Side-chain swaps in a nanobody designed against a Limosilactobacillus Spx/MgsR family regulator

The starting design was a nanobody (VHH) modelled with all three CDR loops against a Spx/MgsR family transcriptional regulator from Limosilactobacillus. All structures and binding changes described here were computed, and none was observed experimentally. Residues are numbered sequentially along each chain, not by an antibody scheme.

Target sequence: MILLYISVNSSSCRKARLWFNDHHISFTEHNVTSEGISRKQLLRIMGKTVNGTSDILCTRSNAYKSLKIRVNNLSFNDFVSLICRIPELLKTPIILTNDSIQIGFNQDEIRSFIPHNIRAEEIMDLERKSVV

Starting nanobody: QVQLVESGGGLVQAGGSLRLSCAASGRTDDIFAMGWFRQAPGKEREFVAVVYWESGSTDYAHSVKGRFTISRDNAKNTVYLQMNSLKPEDTAVYYCAVISFGPDPSLEQYWGQGTQVTVSS

The two are predicted to dock like this:
């Protein structure tokens, strides 16, 4: 199952949603703007990242630019609390499965979410076009 | 709105100790951190110490590490600053600050009126 964490007014989130729909890949959306994000959900996300806080922090957001504190000095627990209370600090989209995560929209990397049987069909279509 | 009431300032000889306290009242259910800043005459306000409310984690300015200790009582919404081995350079007005989550998803900062600490040589 694919979980797609999104925020409102994000072109990257629209691109990700359109990409999954165009490839007929099922996903469940979670809108962090309207629903927030729980501590448990955020811990699952961060546990799959390479660099933890820096991978998920949206430094270009107005929420980040308006912070009155230095995020670098926060303990892990304090950082998690901050994101849960100010979800606009979270980089979106986040594409999550049991085994993998992608943060942001990348057209090449997103193909890793194509189920095995669908990727086989795409290869077979390319081979059919090549034979003639 | 958060109101802050500081106490514990005064005059002390070099090498002495003081304990400051600051109680928060009003909208106190969303405190992220509380801490202390100070301002000496002719200088800018500078960071002294902070405690993060949920975790209890602390941080200190380099100039006060090992001499000052910040602590909290979450039930009373109160922060304390134990100041030991005081030096004349510690003379300043000490301000309590609270950083809390606002109704917009943002951080808001509130200041106390300050308490004078004077360290004589």
């Amino acid at each position: 199952m694919i979980l797609l964490y999104i925020s409102v007014n994000s072109s990257s989130c629209r691109k990700a949603r359109l990409w999954f729909n165009d490839h007929h890949i099922s996903f469940t959306e979670h809108n962090v703007t309207s629903e927030g994000i729980s501590r448990k959900q955020l811990l699952r996300i961060m546990g799959k990242t390479v660099n933890g806080t820096s991978d998920i922090l949206c430094t270009r957001s107005n929420a980040y630019k308006s912070l009155k504190i230095r995020v670098n000095n926060l303990s892990f627990n304090d950082f998690v609390s901050l994101i849960c209370r100010i979800p606009e600090l979270l980089k979106t989209p986040i594409i999550l499965t049991n085994d993998s995560i992608q943060i942001g929209f990348n057209q090449d990397e997103i193909r890793s979410f194509i189920p095995h049987n669908i990727r086989a069909e795409e290869i077979m279509d390319l081979e059919r076009k090549s034979v003639v | 709105q958060v109101q802050l009431v500081e106490s514990g300032g005064g005059l002390v000889q070099a090498g002495g100790s003081l304990r400051l306290s600051c109680a928060a009242s009003g909208r106190t259910d969303d405190i992220f951190a509380m801490g202390w800043f100070r301002q000496a005459p002719g200088k800018e306000r500078e960071f002294v110490a902070v405690v993060y409310w949920e975790s209890g984690s602390t941080d200190y300015a380099h100039s006060v590490k090992g001499r000052f200790t910040i602590s909290r009582d979450n039930a009373k919404n109160t922060v304390y600053l134990q100041m030991n081995s005081l030096k004349p350079e510690d003379t300043a007005v000490y301000y309590c600050a609270v950083i809390s989550f606002g109704p917009d998803p943002s951080l808001e900062q509130y200041w106390g009126q300050g308490t004078q600490v004077t360290v004589s040589s």

In CDR1, D30 formed a salt bridge with target R85, and F32 lay against target I69, L74 and L82. In CDR2, Y52 rested on target L74 and D78, while E54 and S55 hydrogen-bonded to target S81 and D78, respectively. In CDR3, I99, F101, P105 and L107 covered a largely hydrophobic patch formed by target L67, I69, L82, R85 and I86. Each variant was built on and compared with the best design at that point, called the parent.

The first variant, F101->H, replaced the CDR3 ring that lay across target L82, R85 and I86. Predicted affinity decreased sharply, and the complex could not be modelled with confidence. Histidine is smaller and more polar than phenylalanine, and probably suits this nonpolar surface poorly.

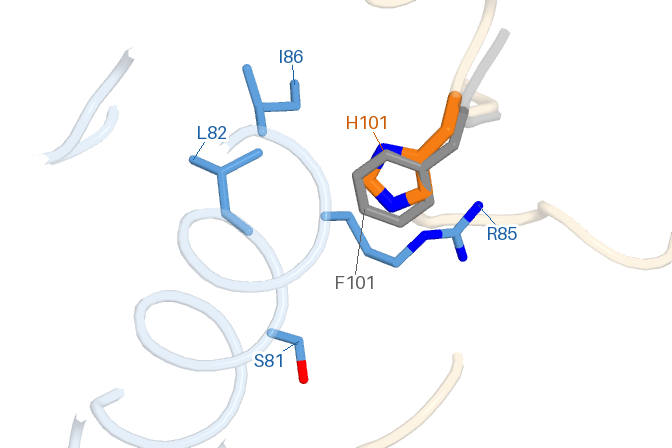
F101->H laid onto the parent's pose near target S81, L82, R85 and I86, with the old side chain gray, the new one orange and target residues blue. Each close-up shows one of several predicted models, with close polar atoms joined by dashes; the text counts only contacts that most of the models share.

G102->T + P105->R changed a CDR3 glycine with no steady target contact and a proline that rested on target I86. The pair was predicted to be beneficial and became the parent. T102 also made no lasting contact, but R105 formed a salt bridge with target E88, packed against P87 and E88, and hydrogen-bonded to the T33 backbone. A long cationic side chain reaching an acidic neighbor is the likelier source of the gain, although an effect of T102 on loop shape cannot be excluded.

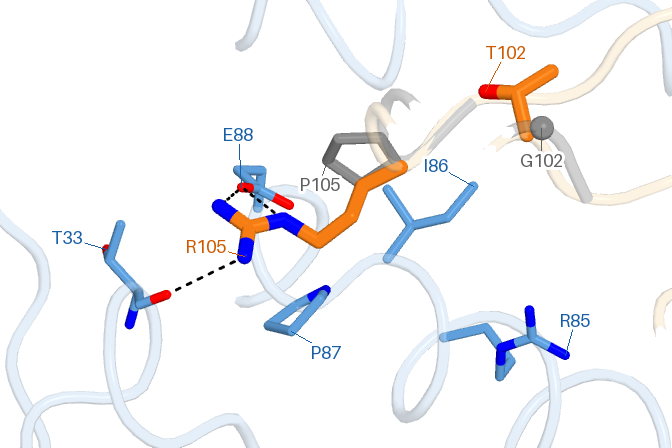
P105->R + G102->T with target T33, R85, I86, P87 and E88.

In CDR2, S55->E replaced the serine that hydrogen-bonded to target D78. This swap was predicted to be strongly deleterious. No reliable binding geometry emerged, plausibly because the new carboxylate would be repelled by that of D78.

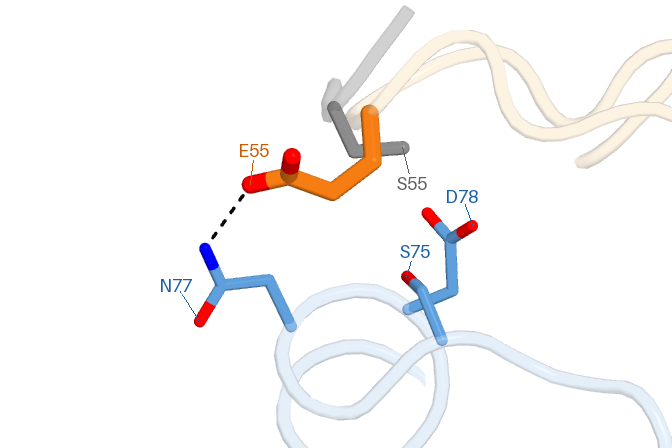
S55->E with target S75, N77 and D78.

Y52->W + E108->A altered the CDR2 ring lying on target L74 and D78 and a CDR3 glutamate that only grazed target K68. Predicted affinity decreased. W52 touched the same residues as the tyrosine, A108 had no steady contact, and the binder's S55 gained a backbone hydrogen bond to target D78. These contacts do not explain the loss, and neither swap can be blamed alone.

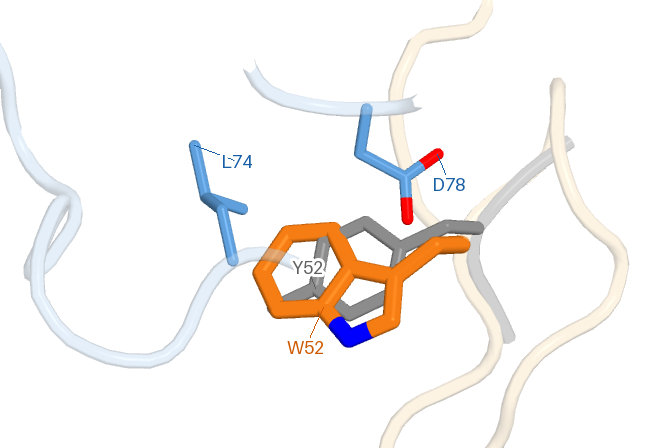
Y52->W with target L74 and D78.

The next variant, R105->G + S106->V, removed the CDR3 arginine that engaged target T33, P87 and E88, along with a serine at the edge of target I86. A large decrease in affinity was predicted, with no dependable placement of the nanobody. Losing the salt bridge and loosening the loop with glycine could account for this, though the valine may have contributed.

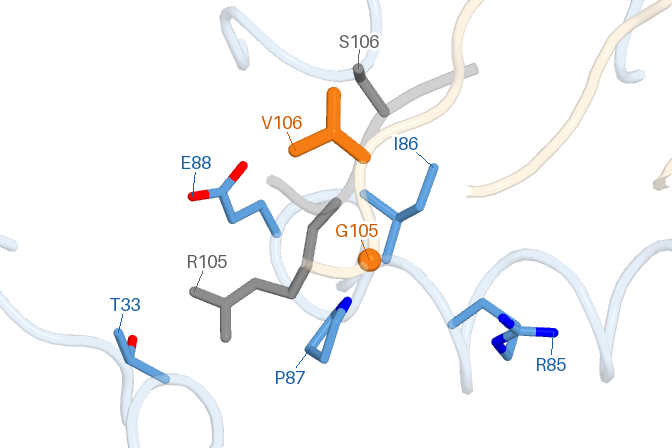
R105->G + S106->V with target T33, R85, I86, P87 and E88.

S57->P + L107->E changed a CDR2 serine that brushed target S75 and D78 and the CDR3 leucine seated against target L67, I69 and L82. The combination was predicted to be highly deleterious and left the binding mode uncertain. Burying a charge among aliphatic side chains is usually costly, and proline may also have distorted CDR2.

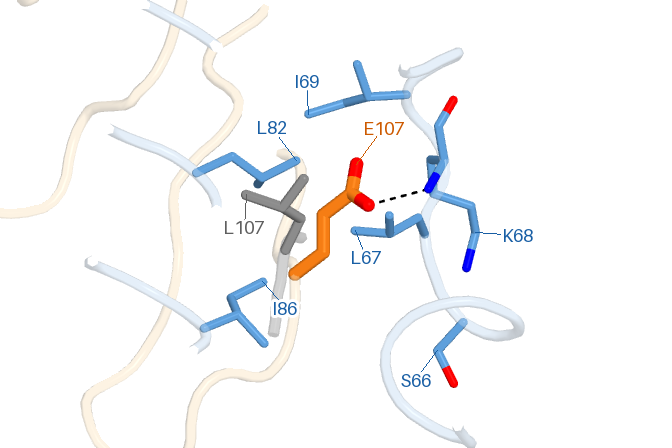
L107->E with target S66, L67, K68, I69, L82 and I86.

With S55->F, an aromatic ring took the place of the CDR2 serine bonded to target D78. Predicted affinity increased, and the swap was carried forward. F55 packed against target N77, on the same helix as D78, while the binder's S57 took over the hydrogen bond to D78. The design thus appears to have gained contact surface without leaving the aspartate unpartnered.

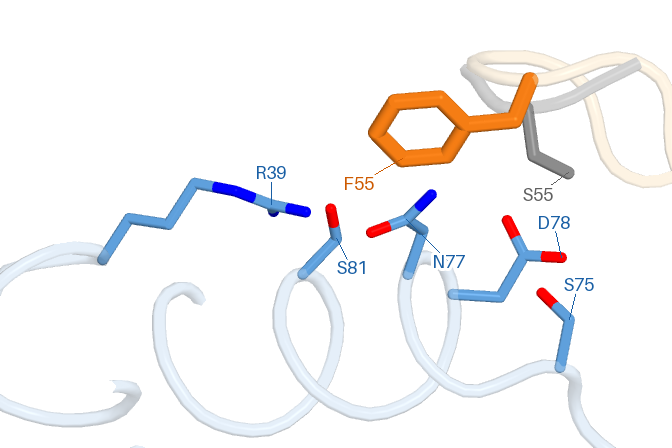
S55->F with target R39, S75, N77, D78 and S81.

E54->Y + S106->Y put tyrosines in place of the CDR2 glutamate bonded to target S81 and the CDR3 serine that skimmed target I86. Together they were predicted to be deleterious. Y54 found no stable partner, and Y106 remained marginal to I86. A hydrogen bond had seemingly been given up for bulk that added little packing.

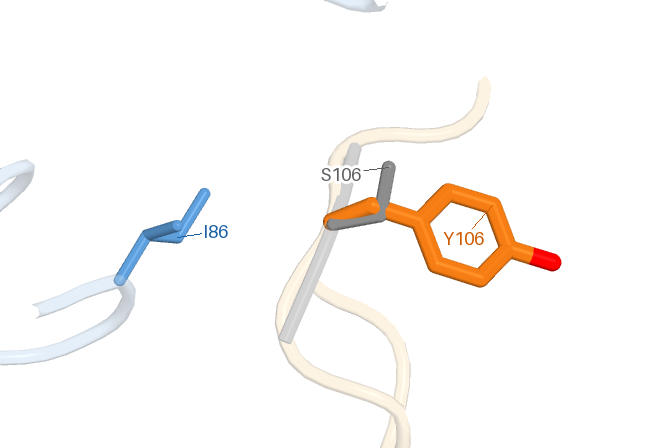
S106->Y with target I86.

F101->G removed the CDR3 side chain covering target L82, R85 and I86. The predicted affinity fell steeply. G101 made only glancing contact with target R85. The binder's F32 gained packing on R85 and its R105 shifted its packing from target E88 to P87, but its L107 lost target L67 and I69. This suggests that the ring both fills the patch and holds the rest of CDR3 in position.

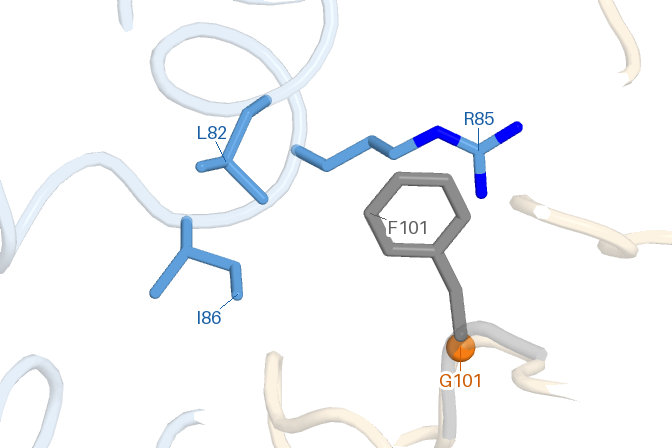
F101->G with target L82, R85 and I86.

Y52->K exchanged the CDR2 tyrosine on target L74 and D78 for a flexible cation. The swap was predicted to be deleterious. K52 still lay against D78, but formed no salt bridge and no longer touched L74. The nearby opposite charge apparently did not make up for the lost hydrophobic contact.

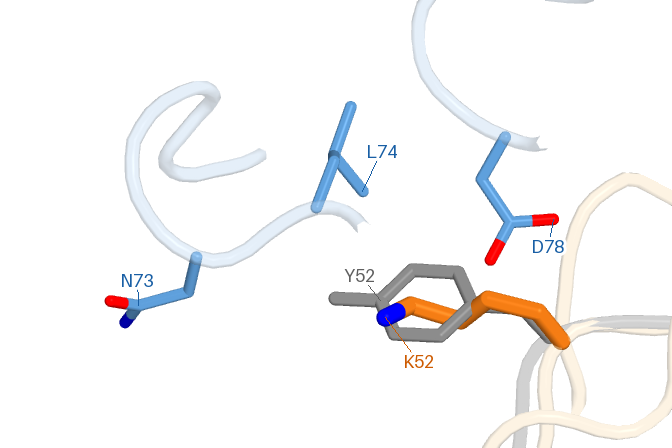
Y52->K with target N73, L74 and D78.

F55->E + S57->Q replaced the CDR2 ring on target N77 and the serine now bonded to target D78. Predicted affinity dropped markedly, and no trustworthy complex was obtained. As with S55->E, an acid near D78 is a likely cause, here compounded by removal of the ring and possibly by the glutamine.

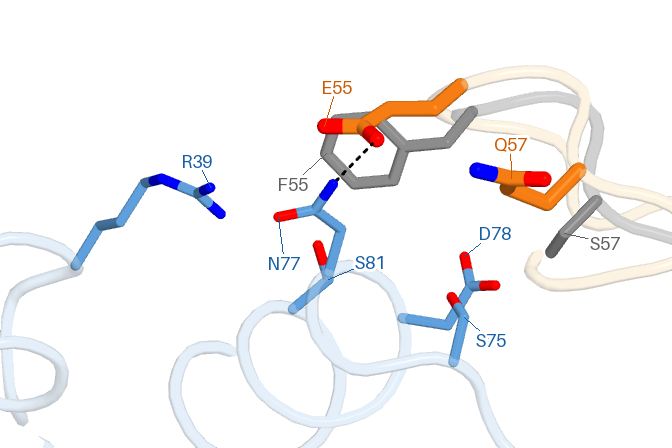
F55->E + S57->Q with target R39, S75, N77, D78 and S81.

S57->R + I99->H changed that same CDR2 serine, partner of target D78, and the CDR3 isoleucine resting on target I69. An increase in affinity was predicted, making this variant the parent. R57 hydrogen-bonded to the backbone of target N73, while H99 bonded to the backbone of target K68 and packed on K68 and I69. Elsewhere, the binder's F32 gained contact with target D78 and its Q109 with target K68, although its L107 lost target L82. Both new side chains may help by satisfying exposed backbone groups, but their shares could not be separated.

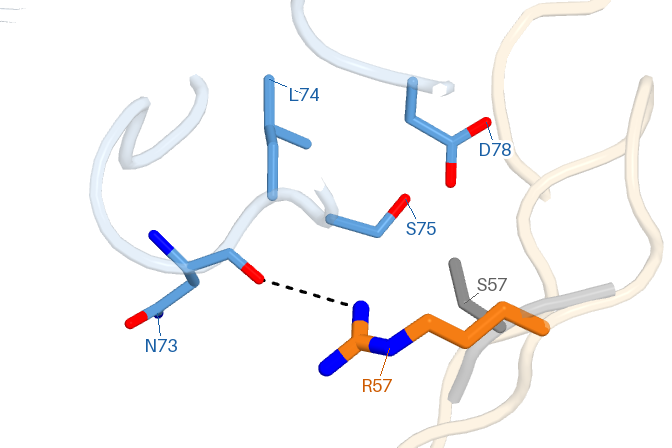
S57->R with target N73, L74, S75 and D78.

D30->Q + F55->Y altered the CDR1 aspartate salt-bridged to target R85 and the CDR2 ring on target N77. This pair was predicted to be deleterious. Q30 kept a hydrogen bond to R85, and Y55 still packed on N77. Loss of the charge pairing is the simplest explanation, though the added hydroxyl was not tested alone.

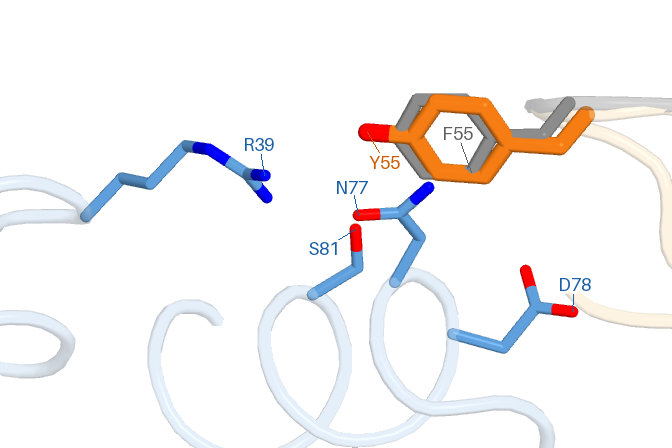
F55->Y with target R39, N77, D78 and S81.

F32->L + Y52->G replaced the CDR1 ring spanning target I69, L74, D78 and L82 and the CDR2 ring on target L74 and D78. Predicted affinity decreased greatly, and the nanobody could not be positioned with confidence. Shrinking both side chains probably left the surface around target L74 poorly covered.

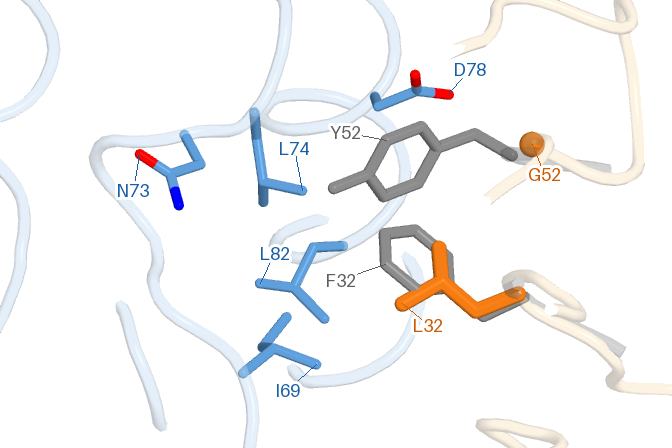
F32->L + Y52->G laid onto the parent's pose near target I69, N73, L74, D78 and L82.

R57->S + F101->V changed the CDR2 arginine bonded to the backbone of target N73 and the CDR3 ring on target L82, R85 and I86. The variant was predicted to be deleterious. S57 bonded to target D78 again, and V101 touched R85 and I86 but not L82. Target R85 gained a backbone hydrogen bond from the binder's I31 and a salt bridge with its E54, evidently without offsetting the losses. Valine may be too short for this site, although the reversion at position 57 could also have contributed.

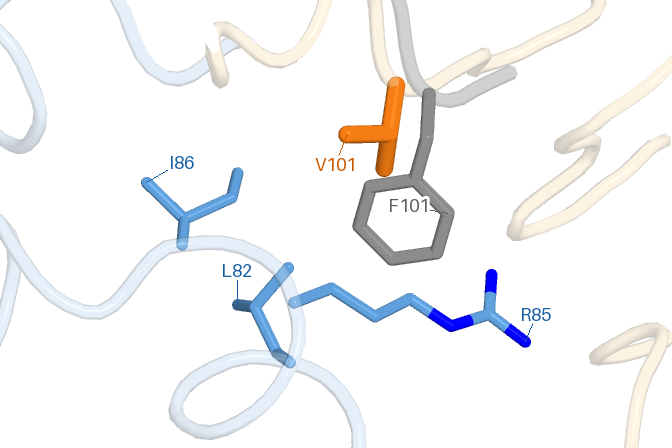
F101->V with target L82, R85 and I86.

The best design overall carried S55->F + S57->R + I99->H + G102->T + P105->R. Its interface was modelled with confidence, and its predicted affinity was far higher than that of the starting nanobody.

Final nanobody: QVQLVESGGGLVQAGGSLRLSCAASGRTDDIFAMGWFRQAPGKEREFVAVVYWEFGRTDYAHSVKGRFTISRDNAKNTVYLQMNSLKPEDTAVYYCAVHSFTPDRSLEQYWGQGTQVTVSS

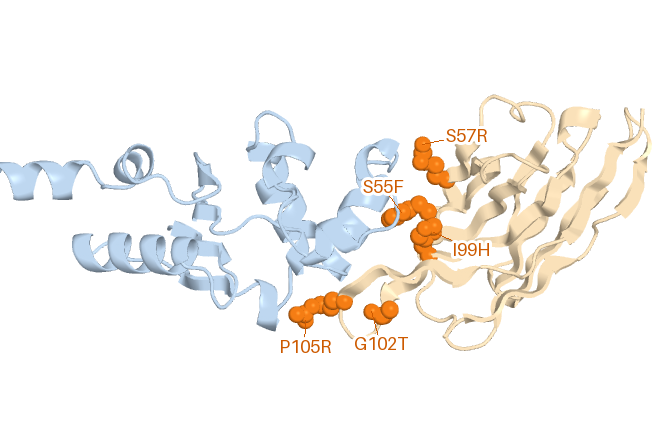
The whole final complex, with the target pale blue, the binder pale orange and side chains that differ from the start as orange spheres.

For this target, the predictions favor a hydrophobic core in the binder: phenylalanine at 101 over target L82, R85 and I86, aromatic F32 and Y52 around target L74, and L107 against target L67 and I69. Phenylalanine at binder position 55 extends the packing to target N77. Around this core, they favor an acid at 30 for target R85, a hydrogen-bonding side chain at 54 for target S81, arginine at 105 for target E88, and R57 and H99 for the target backbone at N73 and K68. They disfavor an acid at 55 near target D78, charge at 52 or 107, and smaller or more polar residues at 101. The evidence is firmest at binder positions 52, 55 and 101, where single swaps were tested, and the other preferences rest on paired swaps and modelled contacts.